A phenylalanine on a strand, with small alanines nearby, marks the binding site on this target, a Eurotiales protein annotated for cell wall beta-glucan synthesis.

The target sequence: MKSFVFAALAITGTAQRIWIQAPVLDQQVIPGDDLVIEIQSEDSSTPYTDIAAAIGIQPWSRGSYDGELGEYLVYQGNWSIEGFAYPQGGLYTNVTVTVPSDVPLGPAVLSVAMFQVYSSENSPSLETASTNISVVSSS

The starting binder, a 65-residue miniprotein: SYSDEELEEMKKELIELLKEIAKYYDLNVEKFIEQVEEVAKNEGKQRKLLAMKVILKVILKNAQQ

This is the structural model for those sequences.
Amino acid sequence: MKSFVFAALAITGTAQRIWIQAPVLDQQVIPGDDLVIEIQSEDSSTPYTDIAAAIGIQPWSRGSYDGELGEYLVYQGNWSIEGFAYPQGGLYTNVTVTVPSDVPLGPAVLSVAMFQVYSSENSPSLETASTNISVVSSS
Amino acid sequence: SYSDEELEEMKKELIELLKEIAKYYDLNVEKFIEQVEEVAKNEGKQRKLLAMKVILKVILKNAQQ
Repeated sequence: MKSFVFAALAITGTAQRIWIQAPVLDQQVIPGDDLVIEIQSEDSSTPYTDIAAAIGIQPWSRGSYDGELGEYLVYQGNWSIEGFAYPQGGLYTNVTVTVPSDVPLGPAVLSVAMFQVYSSENSPSLETASTNISVVSSS
Repeated sequence: SYSDEELEEMKKELIELLKEIAKYYDLNVEKFIEQVEEVAKNEGKQRKLLAMKVILKVILKNAQQ
């Protein structure tokens, strides 16, 4: 038995594992308001369990990088599937967060990181996704 | 970017967190260490180590409840 097993990736294929269904691309968000975030994940033939997620916001004005959660961490906690996302065919979970009151106006990146464990060899996987949002004033 | 010393300290912290989590979950620790090393080698992805730290702390806190 090898200490590193690439079989979990081969079993599930190469498809993207998670994506952000809400907010939609360039959705306007207001500092201090609630924001519904929907994360969808692939319904893999290899069983896996969502364990935890973190979600952050990073203003473009302060630099944004792939895989970074950003300066404004808006969620960190347990994560579990709520149901099936028809007709997309994936799995979904919704969470409502508060947009930080001090986030700069303008374009920003919303990023999610999700920790999953595949049952075949208890293989951990960190999945990430990001989308653009537009931070606007309430007035 | 991070210095080599900063990266080694970040990797050590992640591995310590994972070993504590492994007391509660049946995890393939070696596979996770390999993922941490792969992320650390890629300058464009090193910030994912911060996301890993956040998530591992959540998992450990929940396991200790």

All structures and changes in binding here are predictions, not measurements. Every mutation is in the binder, and the residues it contacts are the target's. Each mutant is built from and compared with the working design, the best so far, and is carried forward only if it scores above it.

Problem. Leu27 rests on target Val117, Lys31 forms a salt bridge with Glu121, and Lys48 grazes Gly67, Leu126 and Thr128. How does a mutant with Leu27Thr, Lys31Arg and Lys48Ile fare?

Solution. It scores far below the working design. No reliable binding arrangement is predicted, so contacts cannot show which mutation is responsible.

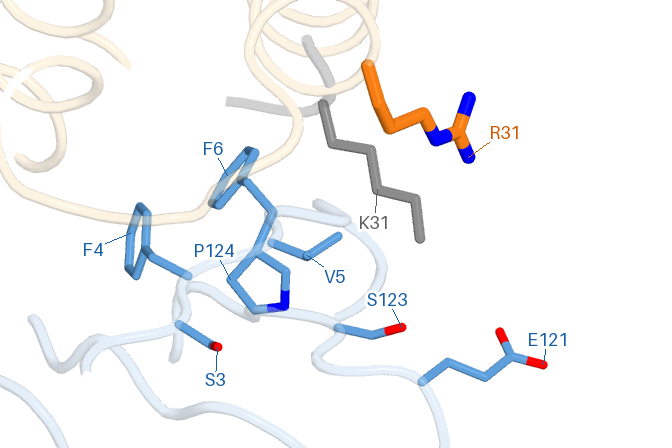
Lys31Arg near target Glu121, Ser123 and Pro124, with the old side chain gray, the new one orange and target residues blue. Throughout, dashed lines are the polar contacts of just the one model drawn; a bond that most other predictions lack is treated as absent in the text.

Problem. Phe32 lies against target Pro124, Ile59 meets Ile51, Ala52 and Phe115, and Glu34 has no steady partner. What follows from Phe32His, Glu34Asp and Ile59Leu?

Solution. This mutant also scores far below, with its placement uncertain. Altering two hydrophobic contacts at once may be costly.

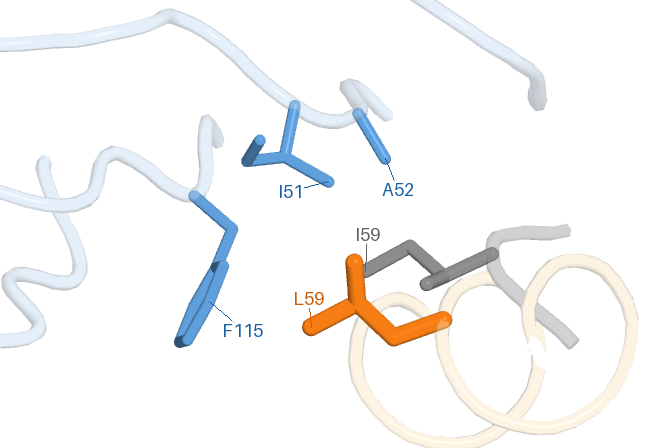
Ile59Leu beside target Ile51, Ala52 and Phe115.

Problem. Gln35 hydrogen-bonds to the backbone of target Pro124, and Asn62 to Asn78. What do Gln35Val and Asn62Tyr do?

Solution. The pair scores below the working design. Tyr62 bonds to the target's Gln76 backbone and covers Gln76 to Asn78, but Val35 has no steady partner, and binder Ile55 and Val58 lose Phe115 and Gly77, respectively. Those losses may outweigh the gain.

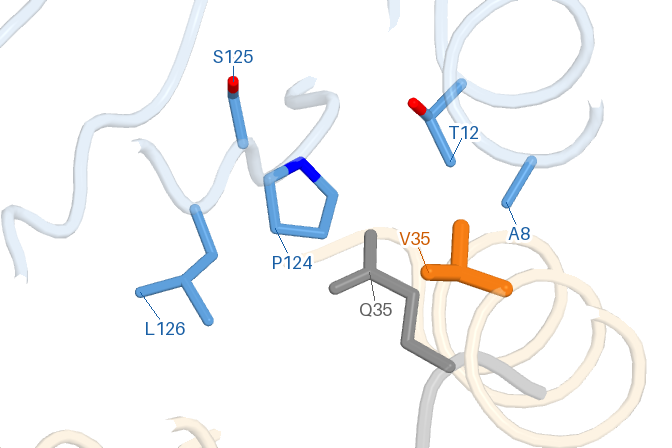
Gln35Val near target Pro124, Ser125 and Leu126.

Problem. Arg47 leans on target Tyr65, binder Ala51 skims Gly67, Leu69 and Ala113, and Glu34 is free of the target. Where do Glu34His, Arg47Leu and Ala51Ile lead?

Solution. The mutant scores below. Leu47 meets target Asp66, the new isoleucine reaches Gly67, Leu126 and Thr128, and His34 stays free. The binder shifts and loses its Gln35 hydrogen bond, perhaps because position 51 has little spare room.

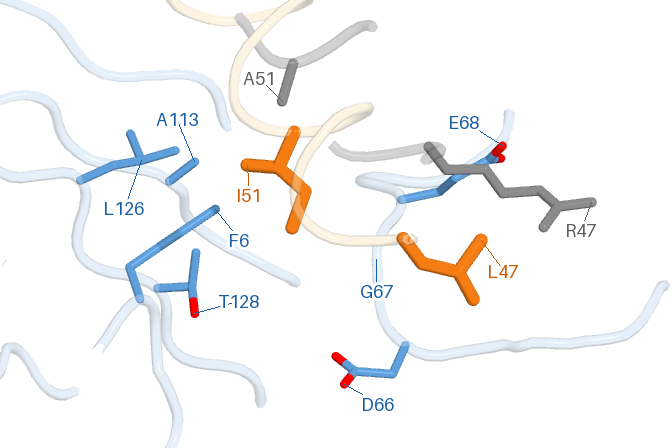
Ala51Ile and Arg47Leu with target Asp66, Gly67, Leu126 and Thr128.

Problem. Asp26 hydrogen-bonds to target Asn122 through both backbone and side chain, while Gln35 bonds to the Pro124 backbone. What comes of Asp26Pro and Gln35Leu?

Solution. Scoring above the working design, this mutant replaces it. Pro26 only brushes target Asn122, Leu35 settles on Ser125, and binder Leu50 gains Asp66. Proline may stiffen the loop, and leucine seems to reach where valine could not.

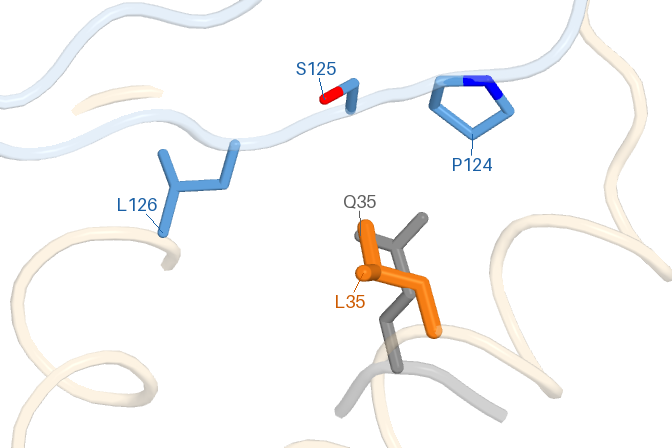
Gln35Leu beside target Pro124, Ser125 and Leu126.

Problem. Asn28 bonds to the backbones of target Glu121 and Asn122, while binder Ala51 and Val54 touch Leu69. How do Asn28Ser, Ala51Ser and Val54Ile compare?

Solution. They score above and are kept. Ser28 retains the backbone bond to target Asn122, Ser51 bonds to the Gly67 backbone, and Ile54 touches Leu69 and Leu73. Binder Leu50 loses Asp66 and Gly67, but Arg47 gains a salt bridge to Glu68. The new polar links to this loop plausibly help.

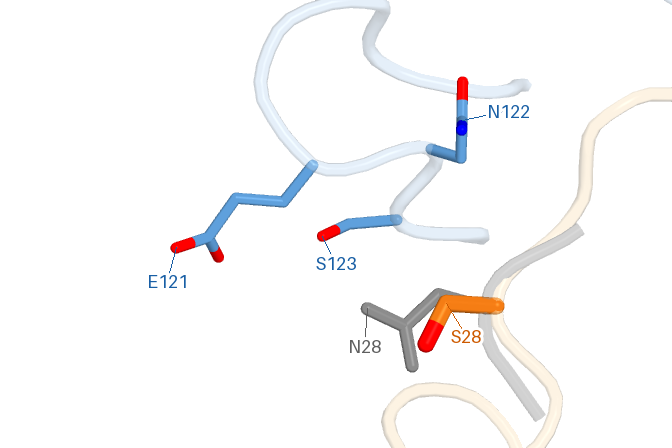
Asn28Ser with target Glu121, Asn122 and Ser123.

Problem. Phe32 contacts target Pro124, Arg47 holds Tyr65 and Glu68, and Leu56 touches Phe115. What is the effect of Phe32Leu, Arg47Lys and Leu56Ile?

Solution. These conservative mutations score far below. Leu32 keeps target Pro124, but Lys47 loses the salt bridge and Ile56 leaves Phe115. Reach and shape probably matter beyond charge and hydrophobicity.

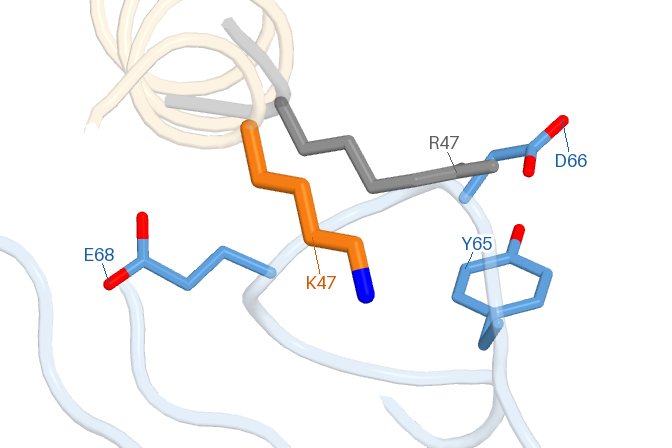
Arg47Lys near target Tyr65, Asp66 and Glu68.

Problem. Lys31 pairs with target Glu121 and touches Ser123, and Leu50 rests on Glu68. What happens with Lys31Tyr and Leu50Gly?

Solution. The result scores below the working design. Tyr31 trades the salt bridge for a hydrogen bond, and Gly50 loses contact. Glycine may also loosen the helix.

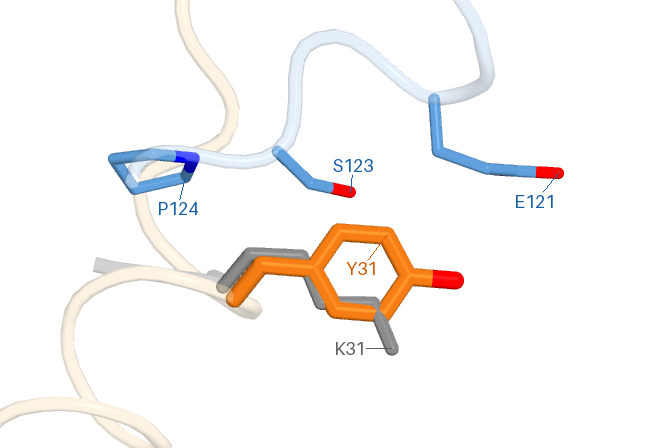
Lys31Tyr with target Glu121, Ser123 and Pro124.

Problem. Asp4 has no steady target contact, whereas Arg47 engages Tyr65 and Glu68. How does Asp4Lys with Arg47Pro fare?

Solution. It scores far below. Lys4 finds no partner, and Pro47 touches target Glu68 without pairing charges. The lost salt bridge is a likely cause, possibly compounded by proline straining the helix.

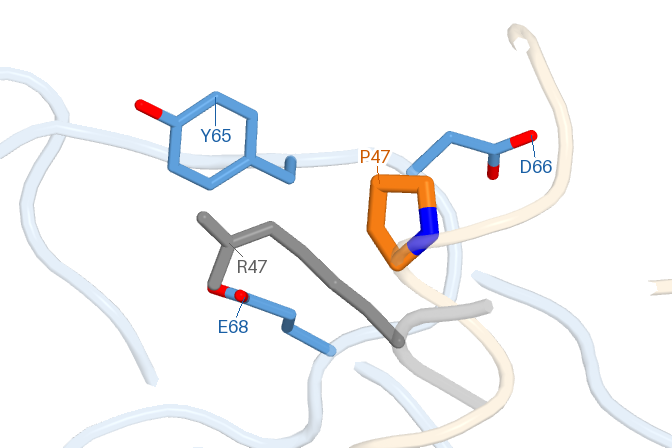
Arg47Pro near target Tyr65, Asp66 and Glu68.

Problem. Tyr25 grazes target Ile51, and Asn62 hydrogen-bonds to Asn78. What do Tyr25Leu and Asn62Lys bring?

Solution. Together they score below. Leu25 loses contact, and Lys62 lies against target Asn78 without the hydrogen bond, apparently a poor exchange.

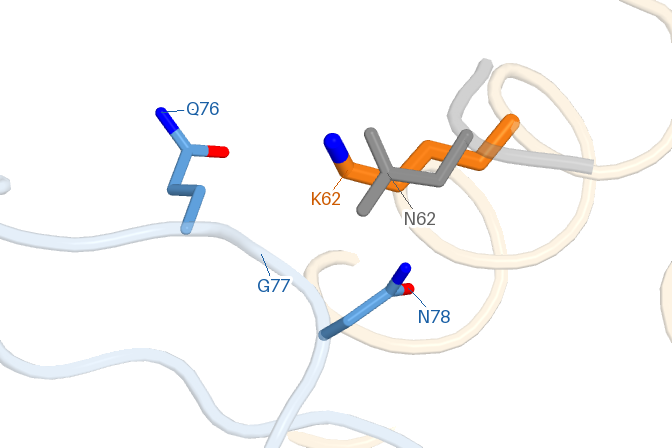
Asn62Lys beside target Gln76, Gly77 and Asn78.

Problem. Val39 has no steady partner, Ile55 covers target Ala113, Met114 and Phe115, and Asn62 bonds to Asn78. What follows from Val39Met, Ile55Val and Asn62Ile?

Solution. The trio scores above and becomes the working design. Met39 brushes target Leu126, Val55 fits against Ala52, Ala113 and Phe115, and Ile62 covers Gly77 and Asn78. Binder Met52 also gains Phe115, so the smaller valine may let the helix seat better.

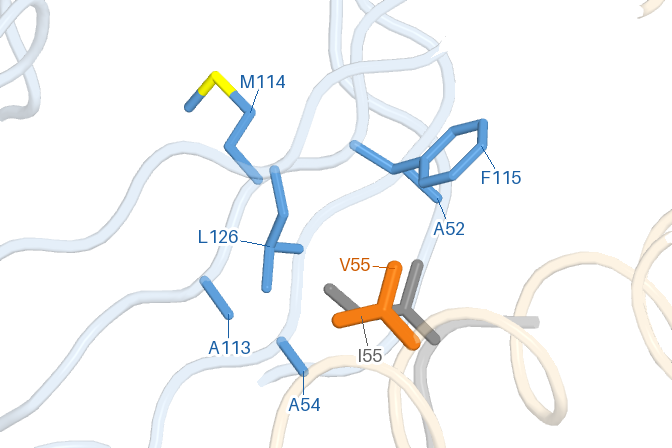
Ile55Val among target Ala52, Ala113, Met114 and Phe115.

Problem. Leu27 touches target Val117, Phe32 touches Pro124, and Val58 lies across Gln76 and Gly77. Where do Leu27Thr, Phe32Met and Val58Asn land?

Solution. This mutant scores far below. Thr27 keeps target Val117 and bonds to the Asn122 backbone, Met32 keeps Pro124, and Asn58 retains only Gln76. Binder Met52 and Val55 both lose Phe115, suggesting a disturbed hydrophobic center.

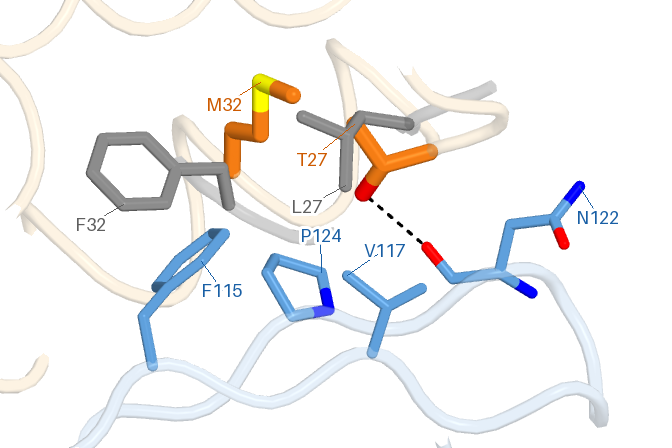
Leu27Thr and Phe32Met with target Phe115, Val117, Asn122 and Pro124.

Problem. Arg47 touches target Tyr65 and Gly67 and pairs with Glu68, while Ile54 rests on Leu69. What do Arg47Ile and Ile54Val do?

Solution. They score below. Binder Val54 touches Leu69 and Leu73, and Ile47 spans Asp66 to Glu68, but Leu35 leaves Ser125. The missing salt bridge is again a likely cost.

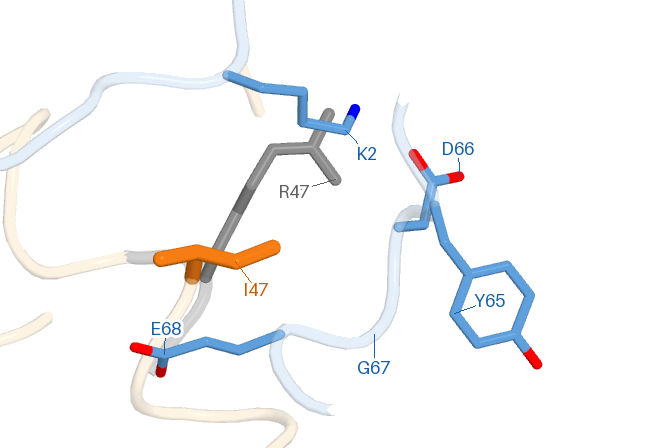
Arg47Ile near target Tyr65 to Glu68, with the old binder laid onto the new pose.

Problem. Leu27 contacts target Val117, Val58 meets Gln76 and Gly77, and Ile62 meets Gly77 and Asn78. How about Leu27Tyr, Val58Lys and Ile62Leu?

Solution. The combination scores far below, and no dependable complex emerges. Crowding by the larger tyrosine and lysine is possible, but there are no contacts to confirm it.

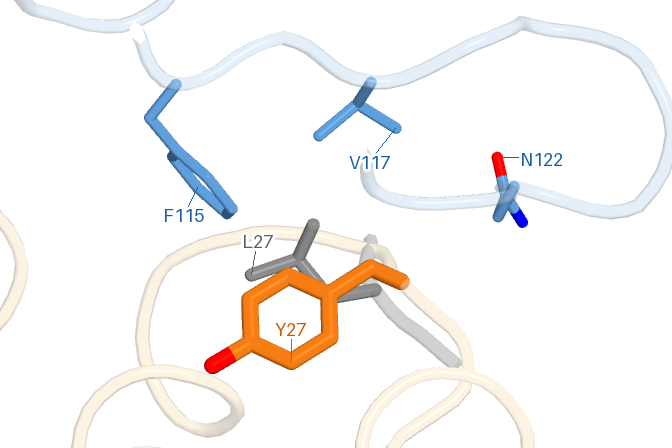
Leu27Tyr near target Phe115, Val117 and Asn122.

Problem. Tyr25 rests on target Ile51, and Met52 spans Phe115 and Leu126. What comes of Tyr25Ile and Met52Val?

Solution. The working design scores above this mutant and stays. Ile25 only skims target Ile51, and Val52 keeps Leu126 but loses Phe115. Both replacements seem too short.

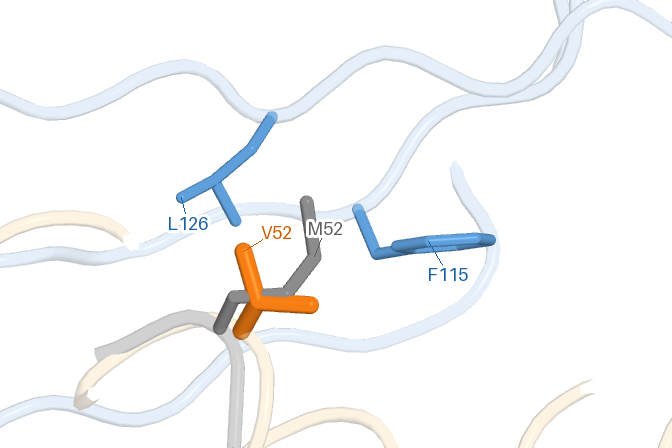
Met52Val with target Phe115 and Leu126.

Problem. Ala22 makes no steady target contact, and Leu27 touches Val117. How do Ala22Lys and Leu27Val compare?

Solution. This pair scores above and is carried forward. Lys22 has no partner, while Val27 touches target Val117 and Pro124. Binder Phe32 gains Phe115, and Leu35 gains Pro124. A compact, nonpolar residue at 27 may let its neighbors close in, though Lys22 could contribute indirectly.

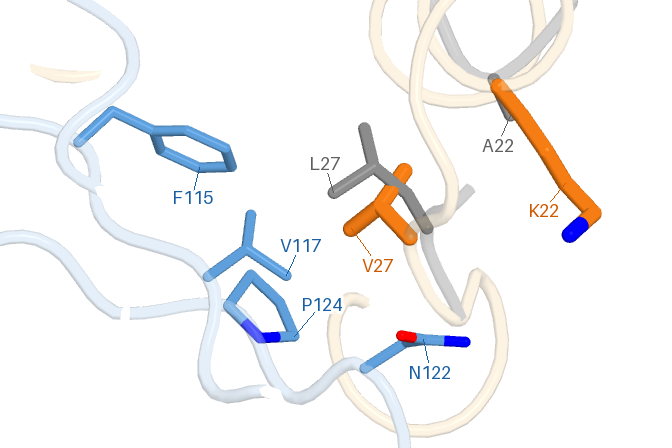
Leu27Val and Ala22Lys, shown with target Phe115, Val117, Asn122 and Pro124.

Problem. Pro26 brushes target Val117 and Asn122, and Arg47 holds Tyr65, Gly67 and Glu68. What happens with Pro26Asp and Arg47Pro?

Solution. The mutant scores far below, with no trustworthy placement. Arg47Pro is the stronger suspect, having appeared in an earlier large drop.

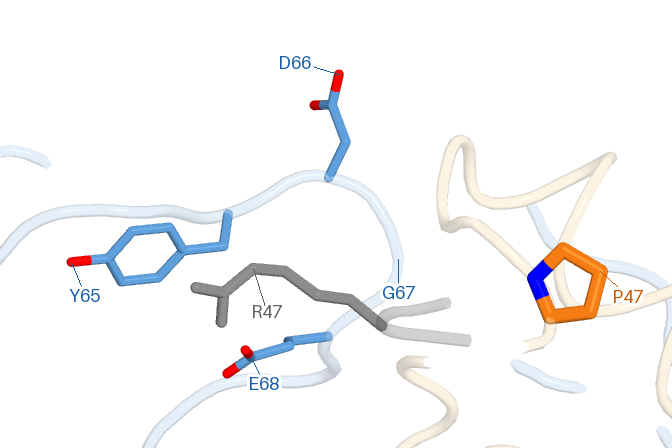
Arg47Pro near target Tyr65 to Glu68, with the mutant laid onto the earlier design's pose.

Problem. Ser28 bonds backbone to backbone with target Asn122, and Ile62 covers Gly77 and Asn78. What is the effect of Ser28Asp and Ile62Ala?

Solution. It scores below the working design. Asp28 keeps the bond, but Ala62 hardly reaches target Asn78, and binder Val27 and Leu35 lose Val117 and Pro124, respectively. Thinner packing, or repulsion from target Glu121, may be responsible.

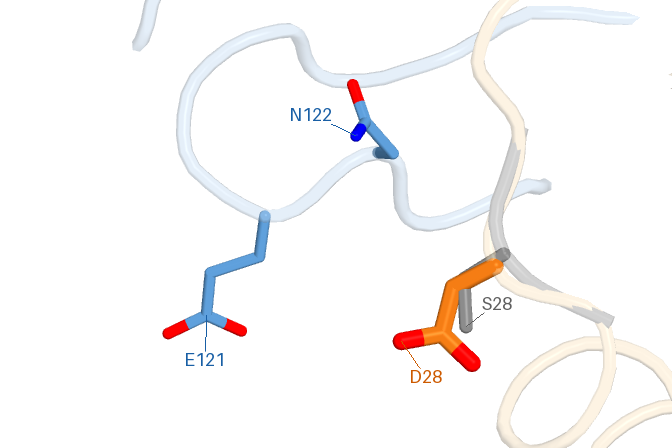
Ser28Asp beside target Glu121 and Asn122.

The best design overall carries Ala22Lys, Asp26Pro, Leu27Val, Asn28Ser, Gln35Leu, Val39Met, Ala51Ser, Val54Ile, Ile55Val and Asn62Ile. It scores far above the start, and its interface is predicted with confidence.

The final sequence: SYSDEELEEMKKELIELLKEIKKYYPVSVEKFIELVEEMAKNEGKQRKLLSMKIVLKVILKIAQQ

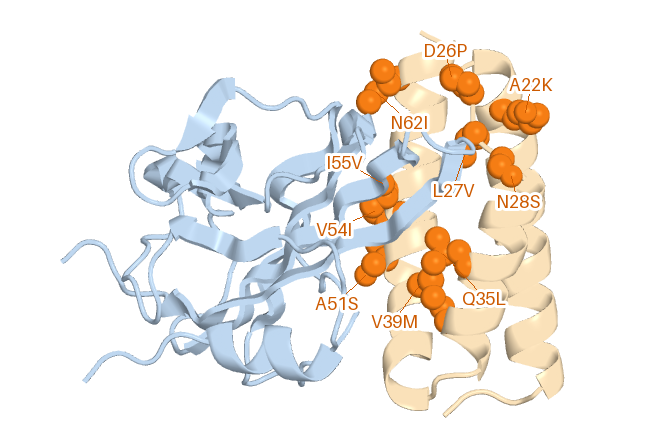
The whole final complex, with the target pale blue, the binder pale orange and side chains that differ from the start as orange spheres.

Because mutations came in groups, individual preferences remain inferences. The predictions favor a hydrophobic center around target Phe115, built from binder Phe32, Met52, Val55, Leu56 and Ile59. Beside it, they favor compact Val27 and longer Leu35 at target Pro124, aromatic Tyr25 on Ile51, and branched Val58 and Ile62 along Gln76 to Asn78.

At the rim, the favored binder has positive Lys31 and Arg47 facing target Glu121 and Glu68, and small Ser28 and Ser51 bonding to the backbones of Asn122 and Gly67. The predictions argue against replacing Arg47, even with lysine, against bulk at binder position 51, against polar or large residues at 27 and 58, and against mutations that pull the binder away from target Phe115.